Biochemist: The target is a CheW-like domain-containing protein from Azospirillum: MEAVEGERVAGYLILTDIEGRRHALRASTVLGISEADDFGDECLLQMPGGRLLRVKRSLDEILTWLC

The starting antibody Fv, numbered sequentially along each chain, is: VH: EVQLVQSGAEVKKPGSSVKVSCKASGGSFSDKTFSWVRQAPGQGLEWMGAIKHSRDVTNYAQKFQGRVTITADESTSTAYMELSSLRSEDTAVYYCARSETHLNELDYWGQGTLVTVSS VL: NFMLTQPHSVSESPGKTVTISCTRSSGSIGNDFVQWYQQRPGSAPTTVIYEDDKRPSGVPDRFSGSIDSSSNSASLTISGLKTEDEADYYCQSYDSSDRILVFGGGTKLTVL

In silico complex, binder last:
Amino acid sequence: MEAVEGERVAGYLILTDIEGRRHALRASTVLGISEADDFGDECLLQMPGGRLLRVKRSLDEILTWLC
Amino acid sequence: EVQLVQSGAEVKKPGSSVKVSCKASGGSFSDKTFSWVRQAPGQGLEWMGAIKHSRDVTNYAQKFQGRVTITADESTSTAYMELSSLRSEDTAVYYCARSETHLNELDYWGQGTLVTVSS
Amino acid sequence: NFMLTQPHSVSESPGKTVTISCTRSSGSIGNDFVQWYQQRPGSAPTTVIYEDDKRPSGVPDRFSGSIDSSSNSASLTISGLKTEDEADYYCQSYDSSDRILVFGGGTKLTVL
């Protein structure tokens, strides 16, 4: 099975960061989301331990995937 | 199906202005980003600027700052590009393009509008 | 502010494979996604590769994209060349600091 961004695989949400690297994360570990540009094309996801994950997706799209 | 239909070819004199339209159909209009890209005869593609109406945001390439104005009309689902103080080197095909998710990706293109600037 | 440099032209025979390079002048090629557009004479560009290596629906799998961080470049590879592949090809990326799009100079592919 090929993991697709925005899908859940084995309970993990797949996201791609701005460098093209894929991340598998539990949706419940996303502590907050902020828009990162005025076009609304990028967001910063606040992760545990002070980590920030920058993704090339809109806030609305990410929220759809976290549900 | 997404379609971008541009206004017809124009012949302009140096020093005048041109306003090219790009009517979009298929999907929502205001939450998409529309870019303008030009191509002089025998030359490459050159990005001019972009607008996202829902965010009231525009951005222009530095080369065109001060001469280009990009606008949108939600009621007609139409984006516009106006280039002022035309010179002969502004002779080009002007394309509009629509981004679905990120400004970086130009997913749909209009047919192009030839603008000829001649004395 | 960076430039993307492509060869001016490439040519190859039908059935063979061609690779078109796209070298970024400053900053990492991996900082922002690279798109590839095909433009046939008299037509608007169309996307053949987006997000470095993905194909839109309807683009044959003989088109592929790749990134090489060591040479700071992207590549478009077309295998099994067909005469219909004869076109201009542009790479394009994004300058996130200025929020502008940057095109390569374009490569004319001739299929002999």

Structural biologist: Every structure and binding effect we discuss is computed, not measured.

Biochemist: The first trial is VL D32S, in CDR-L1. What happens?

Structural biologist: Predicted binding is essentially unchanged, so the starting design remains the parent. The mutation removes a negative charge, but neither version can be placed reliably on the target, which leaves no contacts to compare.

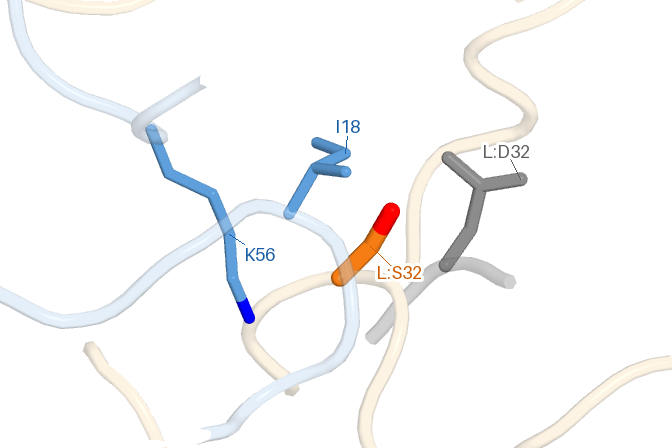
VL D32S near target I18 and K56, with the old side chain in gray, the new one in orange and target residues in blue. Here and below, any dashes link polar atoms that lie close in one sampled model; the text follows the consensus of the predictions, so the two can differ.

Biochemist: What about VH I51E+R55W, both in CDR-H2?

Structural biologist: That is a predicted loss, and the parent stays. A hydrophobic residue becomes an acid, and a positive one becomes a bulky aromatic. With no trustworthy pose before or after, contacts cannot explain the result, and neither mutation can be singled out.

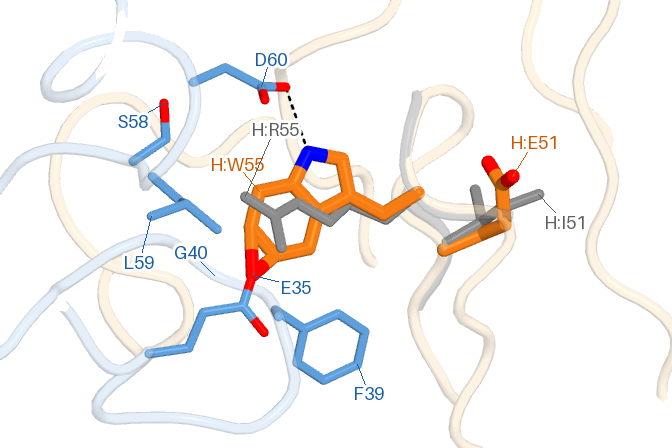
VH I51E+R55W, with the old binder laid onto the new pose, near target E35, F39, S58 and D60.

Biochemist: How does VL G30V+R99S fare?

Structural biologist: It gives a predicted gain and becomes the parent. The Fv now has a well-defined pose. In CDR-L1, VL V30 rests against target E19 and makes a backbone hydrogen bond to target K56, while VL S99 in CDR-L3 lies against target F39. Valine may add surface and steady its loop, and serine may fit where arginine is too long, but their contributions cannot be separated.

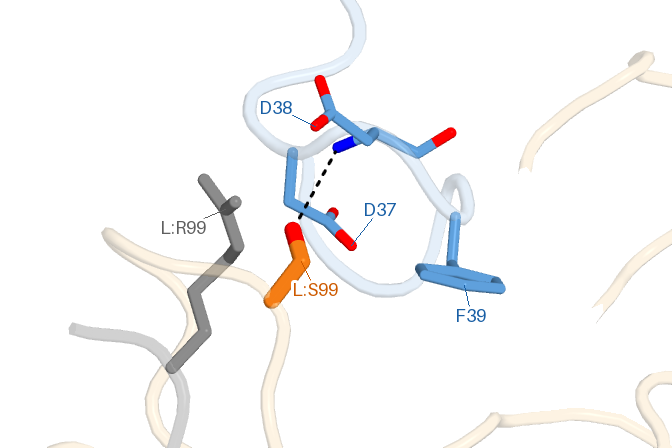
VL R99S beside target D37, D38 and F39.

Biochemist: On that parent, what does VH H102W do in CDR-H3?

Structural biologist: It causes a large predicted loss. The histidine sits against target D41 and R57 and hydrogen-bonds to target E61. With tryptophan, the pose becomes uncertain. The bigger ring plausibly cannot fit among those charged residues while keeping the bond.

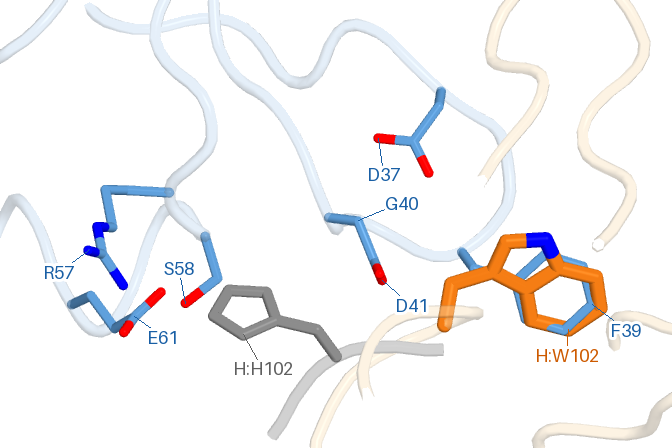
VH H102W laid onto the parent's pose, with target residues including D41, R57 and E61.

Biochemist: And VH H102Y?

Structural biologist: Again the predicted loss is large. No dependable pose remains to compare with the histidine's contacts. Tyrosine can donate a hydrogen bond, but its hydroxyl lies farther out than histidine's ring nitrogens, so I suspect it misses the geometry that target E61 requires.

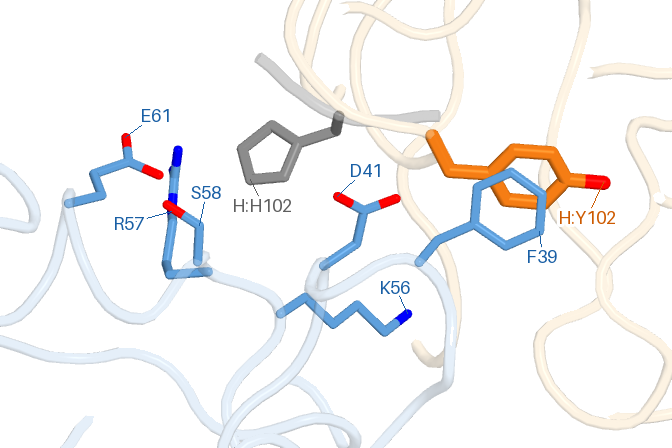
VH H102Y with target residues including D41, R57 and E61.

Biochemist: Back in CDR-L1, what comes of VL N31P?

Structural biologist: A predicted loss. The asparagine only grazes target I18, E19, E42 and K56, yet with proline the binder's placement is no longer clear. Such faint contacts hardly explain that. Proline restricts the backbone and removes its amide hydrogen, so it may distort the loop that carries VL V30.

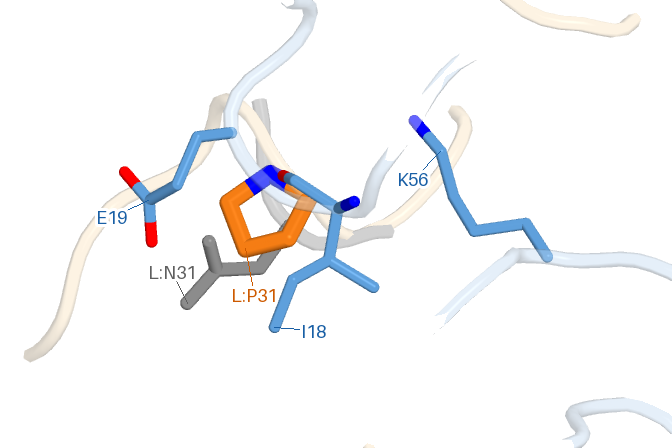
VL N31P laid onto the parent's pose, near target I18, E19 and K56.

Biochemist: Suppose both chains change, with VH H102L + VL N31S.

Structural biologist: The pair brings a large predicted loss, with no reliable pose. Leucine's side chain cannot replace the histidine's hydrogen bond to target E61, which would fit the other substitutions at VH 102. This trial alone cannot exclude a cost from the VL serine, however.

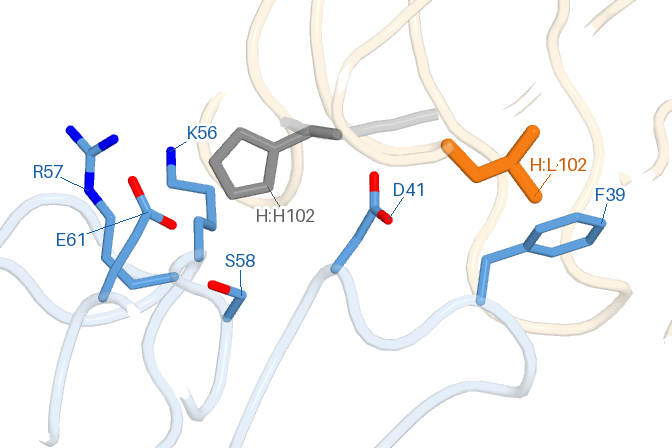
VH H102L laid onto the parent's pose, with target residues including D41, R57 and E61.

Biochemist: What does VH T33Y do in CDR-H1?

Structural biologist: The prediction stays about level, and the parent is kept. Like threonine, tyrosine lies against target F39, and it adds a hydrogen bond to that residue's backbone. Meanwhile VH K52 loses both its packing and its hydrogen bond there, and VH H102 stops packing against target D41. The new bond may simply offset what is given up.

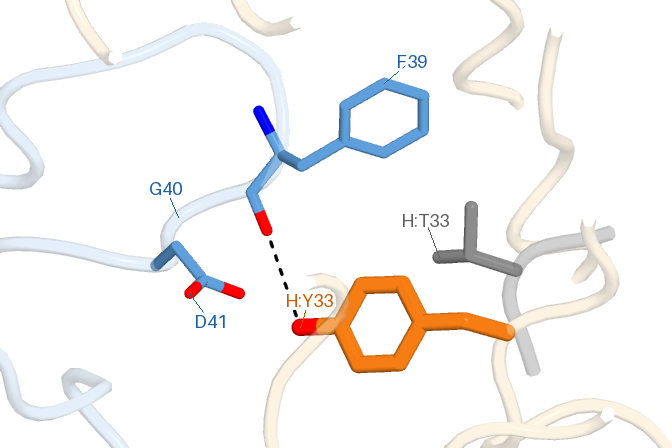
VH T33Y beside target F39, G40 and D41.

Biochemist: And VH T33I, at the same position?

Structural biologist: A large predicted gain makes this the new parent. Both residues contact target F39, but isoleucine keeps threonine's branched shape while replacing its hydroxyl with hydrocarbon, probably a better partner for a phenyl ring. Elsewhere, VL N31 gains a hydrogen bond to the backbone of target I18, and VH K52 loses its bond to the backbone of target F39. That exchange alone does not explain the size of the effect.

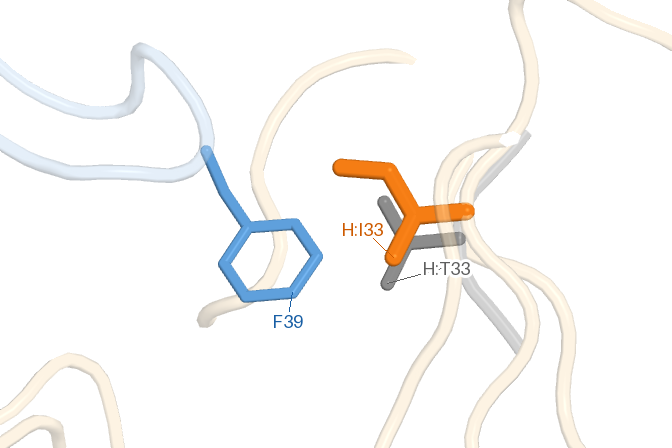
VH T33I beside target F39.

Biochemist: How does VL D32S behave on this parent?

Structural biologist: Here it is a predicted gain, and it is carried forward. The aspartate sits close to target E42, one negative charge facing another, whereas serine only brushes target E42 and K56. Relief of repulsion is the likely reason. The same mutation makes no real difference in the starting design, perhaps because the repulsion matters only once the binder is firmly seated.

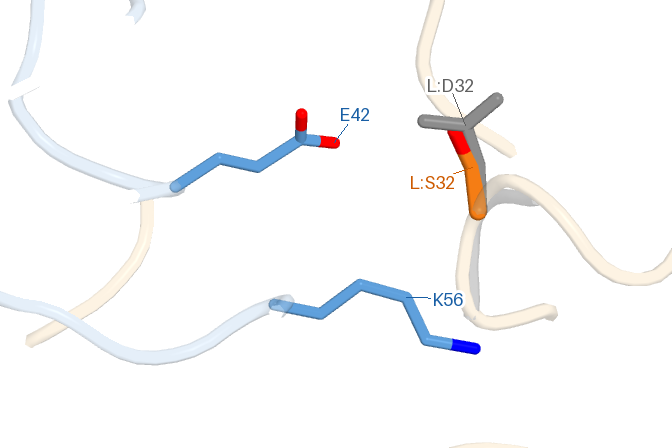
VL D32S near target E42 and K56.

Biochemist: What is the result of VH N104S, in CDR-H3?

Structural biologist: It comes out as a predicted loss. Serine keeps the asparagine's backbone hydrogen bond to target D41 and even adds another bond to that residue, so the contacts do not account for the outcome. Asparagine may better support the loop's shape.

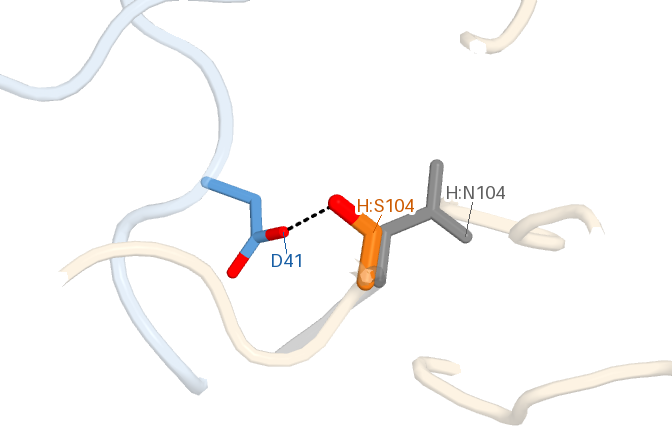
VH N104S beside target D41.

Biochemist: In CDR-L2, what about VL K54F?

Structural biologist: There is no appreciable predicted change, so lysine stays. It lies near the similarly positive target R57, while phenylalanine makes no lasting contact with the target. Removing a like charge evidently need not help, possibly because a flexible lysine can already turn away.

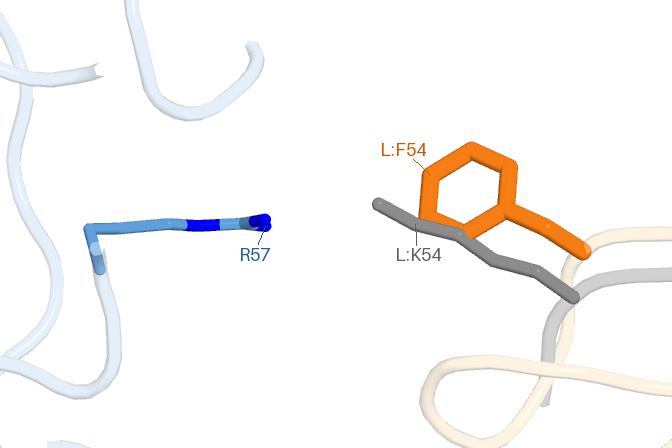
VL K54F near target R57.

Biochemist: What does VL N31S do by itself?

Structural biologist: It is predicted to be roughly neutral and is not kept. The asparagine's hydrogen bond to the backbone of target I18 gives way to light contact with target I18, E42 and K56, so that bond seems dispensable. This also points toward VH H102L as the main cost in the earlier pair, although the parent differs.

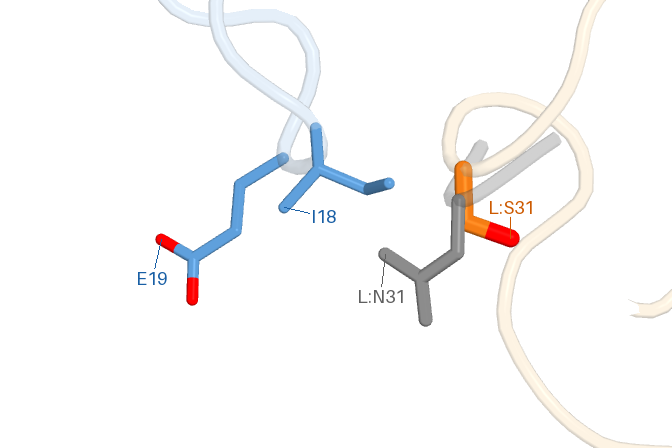
VL N31S near target I18 and E19.

Biochemist: And VH R55Y, in CDR-H2?

Structural biologist: Predicted binding holds about steady, and the parent is unchanged. Arginine forms a salt bridge with target E35. Tyrosine hydrogen-bonds to that glutamate instead and lies against both it and target F39, which may make up for the missing charge pair.

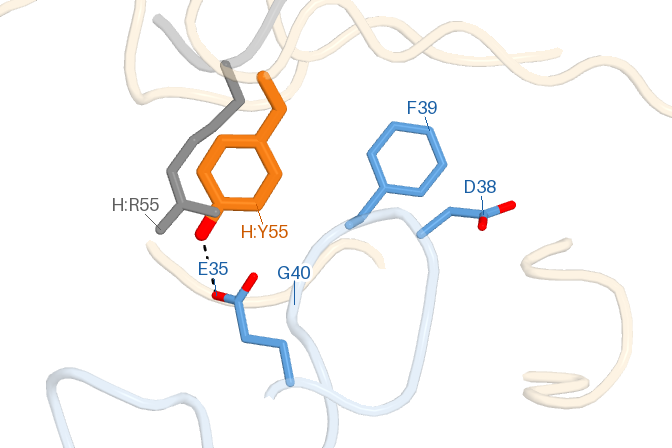
VH R55Y with target E35, D38, F39 and G40.

Biochemist: What happens with VH L103H + VL S99Y, one in each CDR3?

Structural biologist: A large predicted loss follows. In the parent, both residues lie against target F39, and VL S99 also contacts target D38 and hydrogen-bonds to its backbone. The histidine keeps leucine's contacts and adds packing and a hydrogen bond with target D41. The tyrosine drops serine's partners, instead touching target D37 and E42 and bonding to target E42 and R54.

Other contacts appear nearby, but VH N104 loses its backbone bond to target D41, and VL Y94 loses its bond to target D37 and its packing against D41. The larger rings may push the interface out of register, though I cannot assign that to either one.

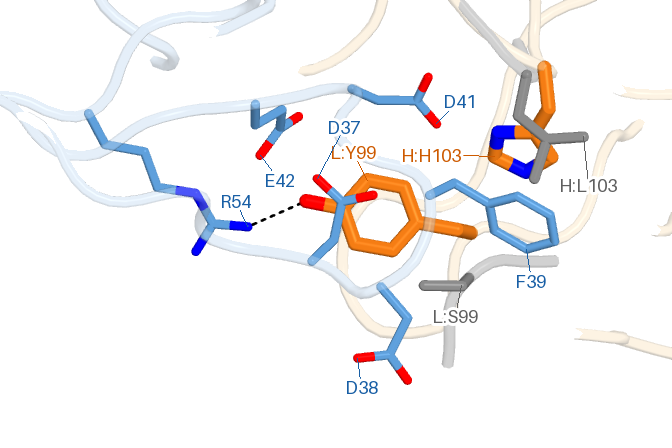
VH L103H + VL S99Y with target D37, D38, F39, D41, E42 and R54.

Biochemist: How about VH I33L+N59Q, in CDR-H1 and CDR-H2?

Structural biologist: This pair also shows a large predicted loss. Both positions still touch target F39, and the glutamine adds a hydrogen bond to target D38, with further new contacts from VH K52, R55 and H102. However, VH A50 comes away from target F39, and target D41 loses its packing with VH H102 and its bond to the VH N104 backbone. Even conservative swaps seem able to upset this fit, though either could be responsible.

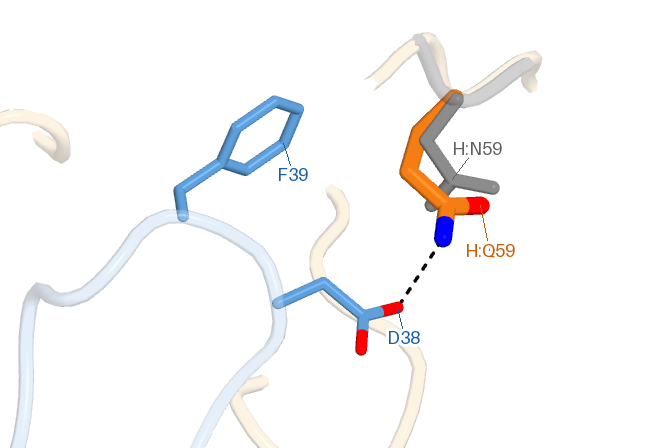
VH N59Q beside target D38 and F39.

Biochemist: What does VH A50V do, in CDR-H2?

Structural biologist: It produces a large predicted loss. Valine touches target F39 as alanine does, but VH I33 loses contact with that residue and VH V57 with target D38. New contacts from VH K52, R55 and H102 apparently do not compensate. The two extra methyl groups probably occupy room that the phenyl ring needs.

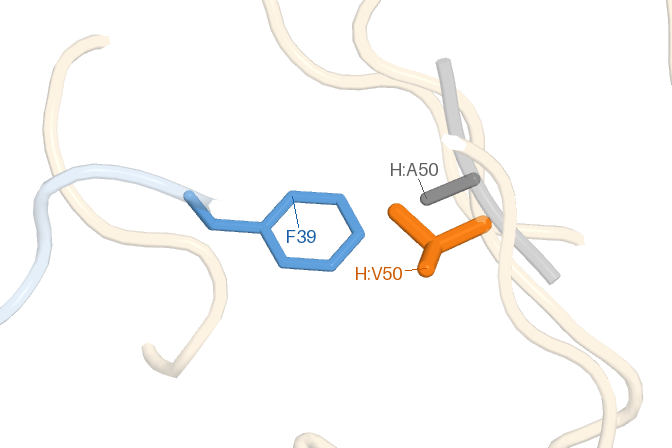
VH A50V beside target F39.

Biochemist: Which design ranks highest overall?

Structural biologist: The one carrying VH T33I and VL G30V+D32S+R99S, a large predicted gain over the start, with a confidently modelled interface. Its sequence is: VH: EVQLVQSGAEVKKPGSSVKVSCKASGGSFSDKIFSWVRQAPGQGLEWMGAIKHSRDVTNYAQKFQGRVTITADESTSTAYMELSSLRSEDTAVYYCARSETHLNELDYWGQGTLVTVSS VL: NFMLTQPHSVSESPGKTVTISCTRSSGSIVNSFVQWYQQRPGSAPTTVIYEDDKRPSGVPDRFSGSIDSSSNSASLTISGLKTEDEADYYCQSYDSSDSILVFGGGTKLTVL

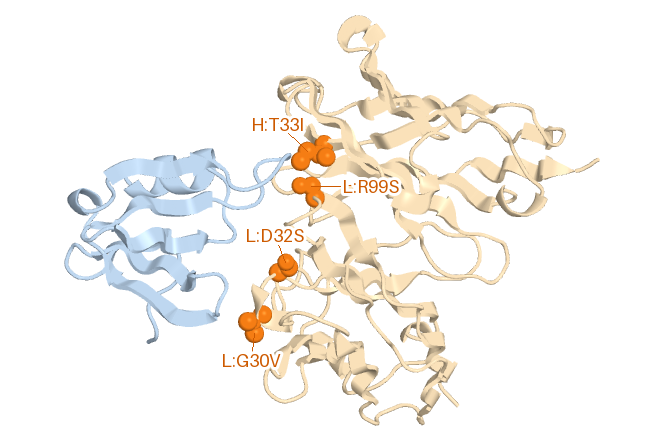
The whole final complex, with the target in pale blue, the binder in pale orange and side chains that differ from the start as orange spheres.

Biochemist: So what does this target want from a binder?

Structural biologist: The predictions favor a snug, largely nonpolar pocket for target F39, lined by VH I33, A50, K52, V57, N59 and L103 and by VL S99. Isoleucine does best among the residues tried at VH 33, and VH 50 does better small. Serine at VL 99 is favored together with valine at VL 30, which meets target E19 and K56.

Around that pocket, they favor well-placed polar partners for a mostly acidic surface. Histidine at VH 102 bonds to target E61, the backbones of VH L103 and N104 hold target D41, and VL Y94 and S96 bond to target D37 and E42, respectively. Asparagine is preferred to serine at VH 104, and neutral serine to aspartate at VL 32. VL E51 pairs with target R57 and VH R55 with target E35, although tyrosine serves about as well at VH 55. VL 31 tolerates serine, and VL 54 phenylalanine.

The predictions argue against crowding target F39, replacing VH H102 with a larger ring or a nonpolar side chain, putting proline at VL 31, or leaving an acid beside target E42. They also give no reason to chase extra hydrogen bonds, since several variants add them and fare no better, or much worse.